# Swaps in an antibody Fv against MazF

The binder covers a patch of strands and adjoining loops on the mRNA interferase MazF from Desulfomicrobium. This surface mixes hydrophobic side chains with lysines and arginines.

Target sequence: MIKRGDIFVMPFPFTDLKNAKVRPVLVLSSLPGNDCIVCMLTTQPSRSQYAVPLSPNDTKNAAVRPGLIRVDRIVTCEDRIFLKKIDELKPDKLQETLDATKTVFD

Starting Fv: VH: QVQLVQSGAEVKKPGASVKVSCKASGYTFTDHTIHWVRQAPGQGLEWMGWIDPLIGRTNYTQMFQGRVTMTRDTSISTAYMEVSRLRSDDTAVYYCARGKFVPWDGEYFDVWGKGTTVTVSS VL: QSALTQPPSASGSPGQSVTISCTGTSSDVRNYDYVSWYQQHPGKAPKLMIYEASKRASGVPDRFSGSKSGNTASLTVSGLQAEDEADYYCSSNLDILTTVFGGGTKLTVL

Here is the predicted structure of the unmutated complex.
């Protein structure tokens, strides 16, 4: 059900939901055992070569702010920590993002 | 053509349970939350909680903790809301509504069901 | 629980402008950029009029407008018409998990 390209919000720190700030994340991969590999989305500027531009036109529901996909900010988490699905990348931006993710390991 | 079609009116006795359905059409059911809102006669709108249809996660207002259960069946694009241990003050119109996400942590309700009247009387 | 306060009633004559306020306490309402407004005629479901404080929903006449200042959001109905007589609710988020409605305002067209 959860798939590559899905955009979720999750708490951070997730142990204090009442005071937690939400963080938007992009699913890069679904793993066995209900784990996911995600990377962070941000509206903060970055000069990182691993920051992929993101606009509302790059997503199915236009439910993102203009910002960056931080393909160098990768985390493994359990899917039960996700709060809500908010959007998903369109195919072209997803492919661009996956290509950029590979370059992190070059 | 986005629609939420709710089940018909119910009459229940105190202590019973009621389960209301909300069938979605015209959009991908798992892309948006479903919220439930009730309105007692002559009263305002009272938010009850939501379900994320993709992952099944729910959240309920404190008033309904332990009495409300929200579920869904993604194979038929249908959300359900059940209230147990009904009291006469649970008499209300119960609405389902589709949530639309505003980035960061906002939501608004762009499509509403027509409502299901639940009457609890002895 | 009520974090959003609306006047219980408002009124105006045809052609006039009426403004309905929605005031939050700073501790309970996270962001007034998320305020939405709903119109409800008797016996009908609510209808979205304004979202994100000031954006009109599809099909809503431009005589309906929304604004915000500080912890107060406002719905203004200009060029008041008889069909605008309804209940109006504001809504916002306390956090990602929780939504709240104002108590509602009955708008009467005189």
């Amino acid at each position: 059900m959860i798939k590559r390209g899905d955009i979720f919000v999750m708490p951070f720190p997730f142990t204090d939901l009442k005071n937690a700030k939400v963080r938007p994340v992009l699913v890069l991969s679904s793993l066995p055992g209900n784990d996911c590999i995600v990377c962070m989305l941000t509206t903060q500027p970055s000069r990182s070569q691993y920051a992929v531009p993101l606009s509302p036109n790059d997503t199915k529901n236009a439910a993102v702010r203009p910002g960056l996909i931080r393909v160098d900010r990768i985390v493994t988490c359990e899917d039960r920590i996700f709060l809500k699905k908010i959007d998903e990348l369109k195919p072209d931006k997803l492919q661009e993002t996956l290509d950029a993710t590979k370059t992190v390991f070059d | 053509q986005v629609q939420l079609v709710q089940s018909g009116a119910e009459v229940k006795k105190p202590g019973a349970s009621v389960k209301v359905s909300c069938k979605a059409s015209g959009y991908t059911f798992t892309d948006h939350t479903i919220h439930w809102v009730r309105q007692a006669p002559g009263q305002g709108l009272e938010w009850m909680g939501w379900i994320d249809p993709l992952i099944g996660r729910t959240n309920y207002t404190q008033m309904f903790q332990g009495r409300v259960t929200m579920t869904r069946d993604t194979s038929i694009s249908t959300a359900y809301m059940e209230v147990s241990r009904l009291r006469s003050d649970d008499t209300a119109v119960y609405y389902c509504a589709r949530g639309k996400f505003v980035p960061w942590d906002g939501e608004y309700f762009d499509v509403w069901g027509k409502g299901t009247t639940v009457t609890v009387s002895s | 629980q009520s974090a959003l306060t609306q006047p219980p009633s408002a009124s105006g004559s045809p052609g006039q402008s009426v403004t309905i306020s929605c005031t939050g306490t700073s501790s309970d309402v996270r962001n007034y950029d998320y305020v939405s407004w709903y119109q409800q005629h008797p016996g009908k479901a609510p209808k979205l009029m304004i979202y994100e404080a000031s954006k009109r929903a599809s099909g809503v006449p431009d005589r309906f407008s929304g604004s915000k200042s500080g912890n107060t959001a406002s719905l203004t109905v200009s060029g008041l018409q008889a069909e605008d007589e309804a209940d109006y609710y504001c809504s916002s988020n306390l956090d990602i998990l929780t939504t709240v409605f104002g108590g509602g305002t009955k708008l009467t067209v005189l």

All structures and outcomes here come from computation, and none is measured at the bench. Numbering runs sequentially along each chain and follows no antibody scheme. Each design is built on the best one so far, the incumbent, and compared with it.

## Design 1: heavy-chain L54->M, light-chain D95->S

Introduce heavy-chain L54->M with light-chain D95->S and what you get is an improvement in predicted binding. The leucine, in CDR-H2, lies against target M1, F8 and K85, and the longer, flexible methionine also reaches target I2. Light-chain position 95 has no lasting contact in either form. The methionine is thus the more visible explanation, though its effect is not isolated. Both swaps carry forward.

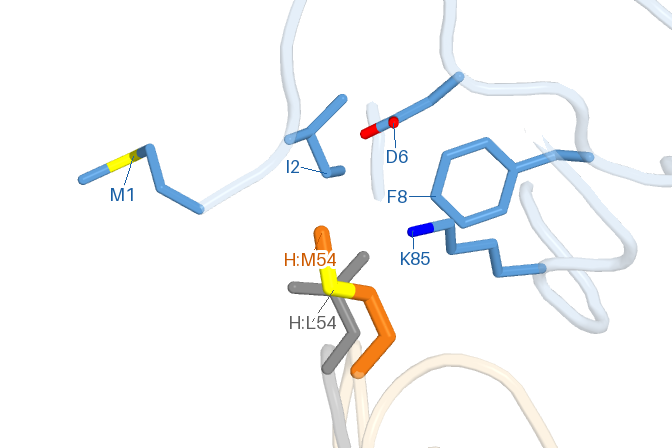
Heavy-chain L54->M near target M1, I2, D6, F8 and K85, with the old side chain gray, the new one orange and target residues blue. Throughout, dashed lines are the polar contacts of just the one model drawn; a bond that most other predictions lack is treated as absent in the text.

## Design 2: heavy-chain F101->Y

The likely effect of heavy-chain F101->Y is that modelled binding gets weaker. Either ring rests on target I86 from CDR-H3. Heavy-chain H32 gains contact with target N61, but the backbone of heavy-chain P103 loses its hydrogen bond to target R65, so the added hydroxyl may shift the loop. The incumbent stays.

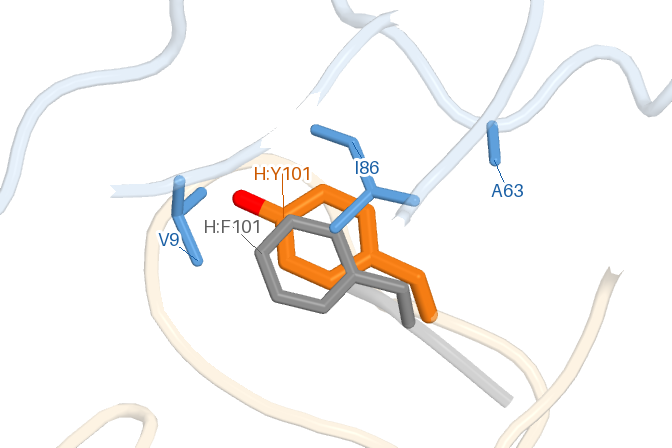
Heavy-chain F101->Y beside target V9, A63 and I86.

## Design 3: heavy-chain D52->S, I55->T, F101->W

Swapped into the incumbent, heavy-chain D52->S, I55->T and F101->W impair predicted binding. In CDR-H2, serine loses the aspartate's hydrogen bond to the target K85 backbone. Threonine bonds to the target L83 backbone and still meets F82, but gives up the isoleucine's contacts with target I2 and F8. Tryptophan adds target V9, while heavy-chain M54 and R57 both shed contacts. A loosened CDR-H2 plausibly outweighs the gains, and the swaps are dropped.

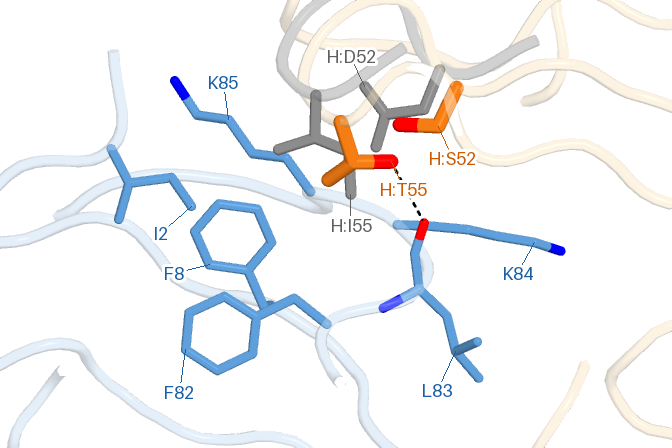
Heavy-chain I55->T and D52->S with target I2, F8, F82, L83, K84 and K85.

## Design 4: heavy-chain R57->H, light-chain I96->M, L97->F

Introduce heavy-chain R57->H with light-chain I96->M and L97->F, and computed binding declines steeply. The CDR-H2 arginine hydrogen-bonds to the backbone of target R80 and F82 and leans on L83, whereas the shorter histidine keeps only the F82 bond. In CDR-L3, methionine trades packing against target K84 for V9, and phenylalanine spreads over target V9, V22, L83 and K84. This extra hydrophobic contact does not rescue the design, perhaps because the arginine's reach matters more.

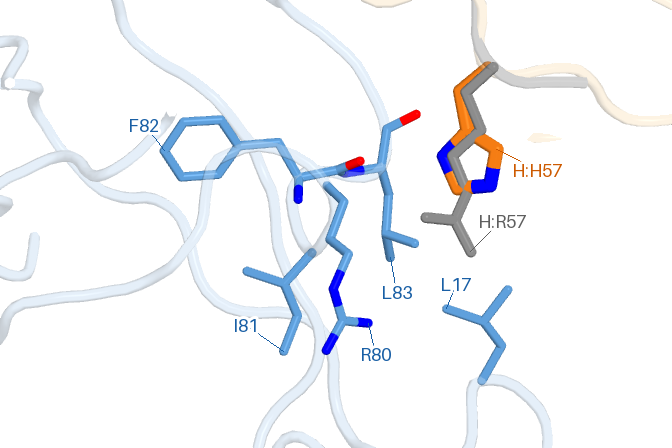
Heavy-chain R57->H near target L17, R80, I81, F82 and L83.

## Design 5: heavy-chain T33->P, F101->Y, P103->A

The expected effect of heavy-chain T33->P, F101->Y and P103->A is that binding gets stronger. The new CDR-H1 proline gives up the threonine's contact with target K84, which the tyrosine now touches along with I86. Alanine covers less surface than the old CDR-H3 proline, but keeps the hydrogen bond to target R65. Both it and heavy-chain W104 now form backbone-to-backbone hydrogen bonds with target A63, and heavy-chain D105 gains a salt bridge to target R65.

Unlike proline, alanine has a backbone NH and no ring constraint, which may let the loop settle and accommodate a tyrosine that is unfavorable alone. Credit cannot be divided, and all three swaps enter the incumbent.

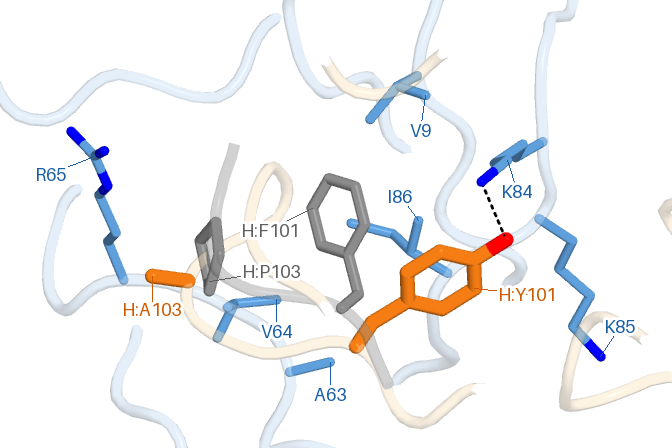
Heavy-chain P103->A and F101->Y among target V9, A63, V64, R65, K84, K85 and I86.

## Design 6: light-chain D33->N, L97->T

Swapped into the incumbent, light-chain D33->N and L97->T leave predicted binding about the same. Position 33, in CDR-L1, has no stable contact either way. Threonine only grazes target L83 where leucine rested on it, but light-chain I96 picks up that contact, possibly compensating. Neither swap is kept.

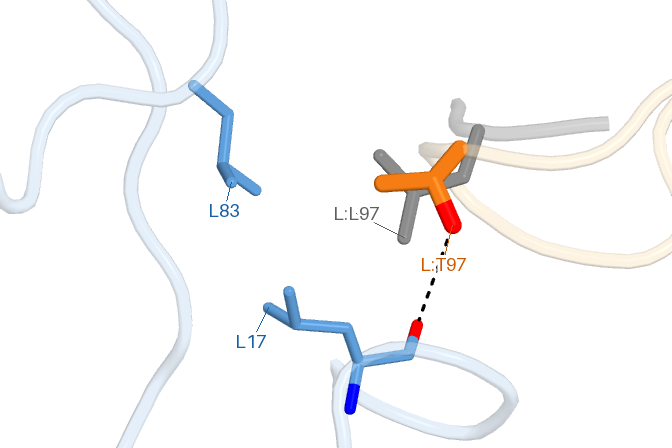
Light-chain L97->T beside target L17 and L83.

## Design 7: light-chain S54->T

Introduce light-chain S54->T and what you get is no real shift in modelled binding. Neither residue at this CDR-L2 position engages the target, so the extra methyl group presumably has little to act on. The incumbent stands.

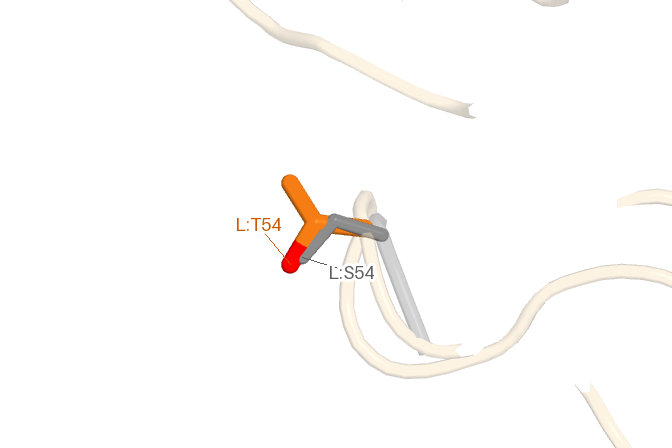
Light-chain S54->T, with no target residue close enough to draw.

## Design 8: heavy-chain T30->W, R57->Y

The likely effect of heavy-chain T30->W with R57->Y is weaker computed binding. Despite its bulk, the CDR-H1 tryptophan merely brushes target K85, as threonine does. Tyrosine retains the arginine's contact with target L83 but neither of its hydrogen bonds. Also lost are the hydrogen bond from heavy-chain T28 to target K60 and the salt bridge from heavy-chain E107 to target K84. These polar losses probably explain the decline, and the pair is set aside.

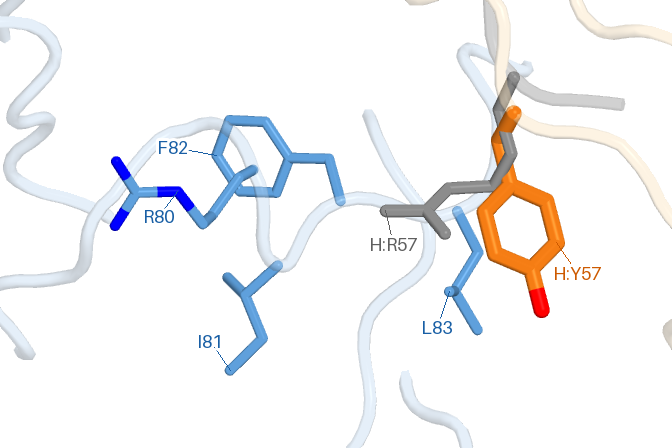
Heavy-chain R57->Y with target R80, I81, F82 and L83.

## Design 9: heavy-chain H32->S

Swapped into the incumbent, heavy-chain H32->S impairs predicted binding. The histidine only skims target N61, and serine makes no lasting contact. The cost seems indirect: heavy-chain T28 loses its bond to target K60 and heavy-chain M54 leaves target I2, suggesting that the ring helps position the surrounding loops. Histidine stays.

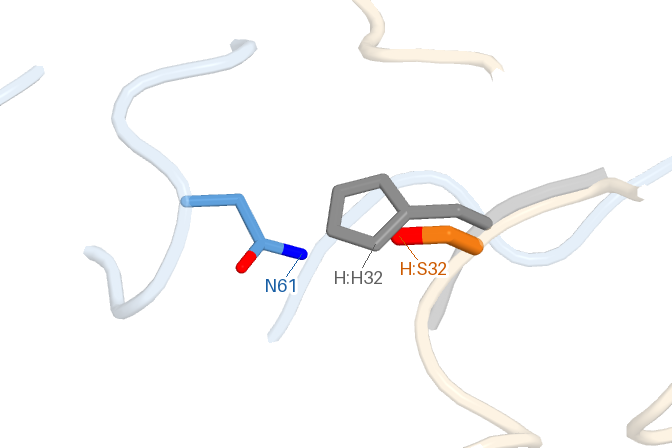
Heavy-chain H32->S beside target N61.

## Design 10: heavy-chain D52->R

Introduce heavy-chain D52->R and the result is a large decline in expected binding. The aspartate sits against target K84 and accepts a hydrogen bond from the K85 backbone. The variant cannot be placed reliably on the target, so its contacts are unknown. A long, positive side chain probably fits poorly beside these lysines, and it cannot replace that acceptor. Aspartate is retained.

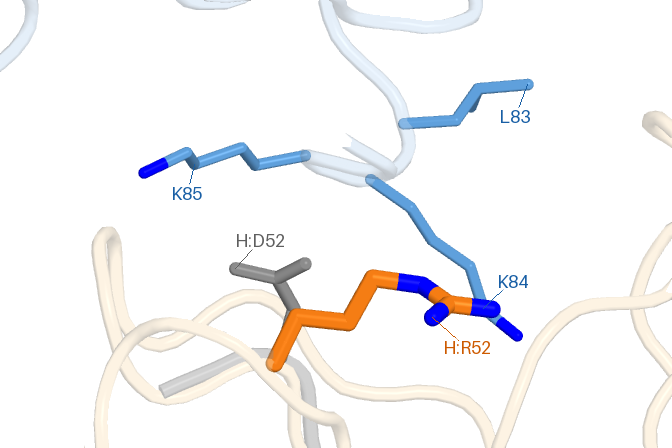
Heavy-chain D52->R, laid onto the earlier design's pose, with target L83, K84 and K85.

## Design 11: heavy-chain M54->F, I55->T, R57->L

The predicted effect of heavy-chain M54->F, I55->T and R57->L is that binding gets much weaker. Phenylalanine loses target M1, threonine exchanges target F82 for a bond to the L83 backbone, and leucine cannot make the arginine's hydrogen bonds. Heavy-chain T28, D31 and D52 also lose polar links to target K60 or K85. The disruption appears to spread across both CDR-H1 and CDR-H2, and nothing carries forward.

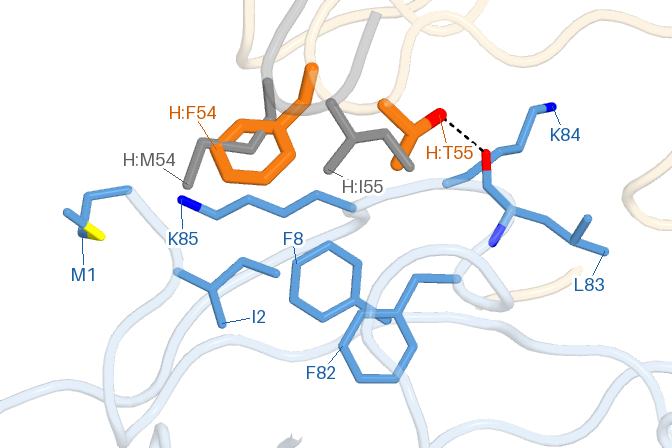
Heavy-chain M54->F and I55->T with target M1, I2, F8, F82, L83, K84 and K85.

## Design 12: heavy-chain M54->A, A103->H

Swapped into the incumbent, heavy-chain M54->A and A103->H hardly alter computed binding. Alanine keeps only target K85, abandoning M1, I2 and F8. Histidine preserves the backbone pairing with target A63 and still lies against R65, though without that hydrogen bond. Heavy-chain D31 gains packing against target K60, and heavy-chain R57 leaves target L83. The contacts do not explain why these losses cost so little. The incumbent holds.

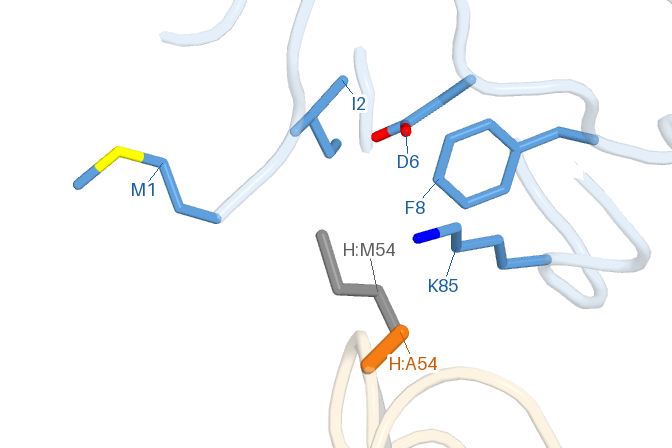
Heavy-chain M54->A near target M1, I2, D6, F8 and K85.

## Design 13: heavy-chain I55->F, light-chain I96->Y

Introduce heavy-chain I55->F with light-chain I96->Y and what you get is a sharp fall in predicted binding. Phenylalanine adds target I2 to F8 and F82, while tyrosine shifts its packing from target K84 to V9 and keeps V22. Despite some new contacts elsewhere, heavy-chain D52 loses its bond to the target K85 backbone and heavy-chain M54 loses target I2. The rings may be too bulky to let their neighbors seat, and both isoleucines stay.

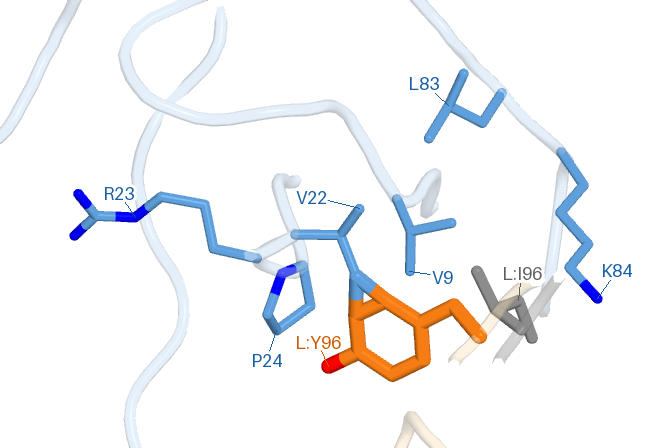
Light-chain I96->Y among target V9, V22, R23, P24, L83 and K84.

## Design 14: heavy-chain G106->K

The likely effect of heavy-chain G106->K is that modelled binding gets stronger. Neither residue holds a contact with the target, and heavy-chain W104 loses its contact with target I86, so the interface offers no clear explanation. Replacing glycine might stiffen CDR-H3, but that is conjecture. Lysine joins the incumbent.

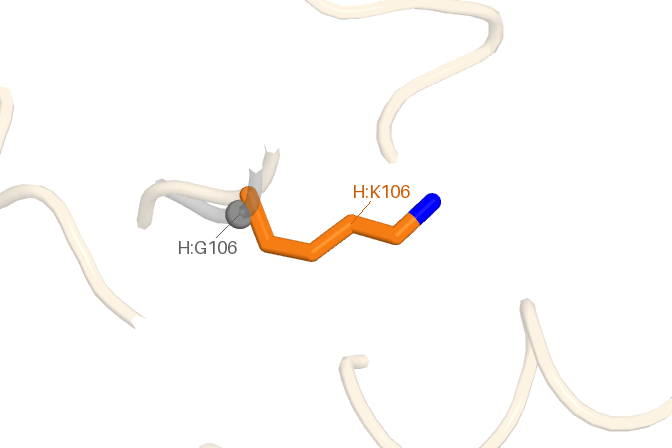
Heavy-chain G106->K, with no target residue near enough to show.

## Design 15: heavy-chain I55->F, D105->Q, light-chain I96->Y

Swapped into the incumbent, heavy-chain I55->F and D105->Q with light-chain I96->Y severely impair predicted binding. Phenylalanine adds target K84, and tyrosine trades packing there for target A20. Neutral glutamine forfeits the salt bridge to target R65, which also loses its hydrogen bond to the heavy-chain A103 backbone. The same aromatic pair fares badly in design 13, so the lost charge is probably not the whole cause. The swaps are discarded.

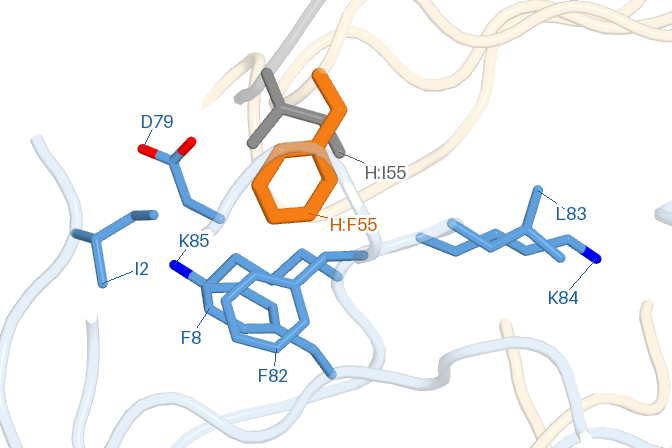
Heavy-chain I55->F with target I2, F8, D79, F82, L83, K84 and K85.

## The resulting Fv

Design 14 is the best overall and is predicted to bind far better than the start. It carries heavy-chain T33->P, L54->M, F101->Y, P103->A and G106->K, plus light-chain D95->S.

Final Fv: VH: QVQLVQSGAEVKKPGASVKVSCKASGYTFTDHPIHWVRQAPGQGLEWMGWIDPMIGRTNYTQMFQGRVTMTRDTSISTAYMEVSRLRSDDTAVYYCARGKYVAWDKEYFDVWGKGTTVTVSS VL: QSALTQPPSASGSPGQSVTISCTGTSSDVRNYDYVSWYQQHPGKAPKLMIYEASKRASGVPDRFSGSKSGNTASLTVSGLQAEDEADYYCSSNLSILTTVFGGGTKLTVL

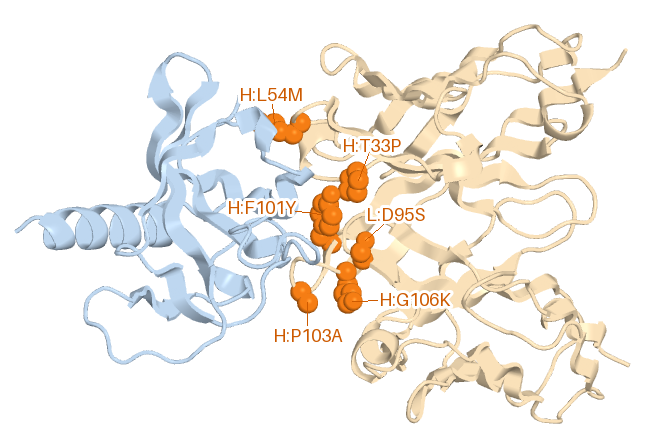
The final complex, with the target pale blue, the binder pale orange and side chains that differ from the start as orange spheres.

## What this target wants

The predictions favor a binder that hydrogen-bonds to the target's backbone. That means a short acceptor at heavy-chain D52 for target K85, a long donor at heavy-chain R57 for target R80 and F82, and a backbone at heavy-chain 103 and 104 free to pair with target A63. Acidic side chains meet the surrounding positive charges: heavy-chain D31 with target K60 and K85, heavy-chain D105 with target R65, and heavy-chain E107 with target K84.

Moderately sized aliphatic residues are favored at heavy-chain I55, against target F8 and F82, and at light-chain I96, against target V22. Heavy-chain W104 lays a broad ring over target P24, T43 and R65. Methionine suits heavy-chain 54, though alanine is tolerated in one combination, and heavy-chain Y101 is favored only alongside its companion swaps. Heavy-chain H32 and K106 are worth keeping despite little direct contact.

The predictions argue against arginine at heavy-chain 52 and against paired aromatics at heavy-chain 55 and light-chain 96. Every design that replaces heavy-chain I55 or R57 also fares worse, though always with other swaps present. Avoid adding hydrophobic bulk at the expense of hydrogen bonds to the target's backbone.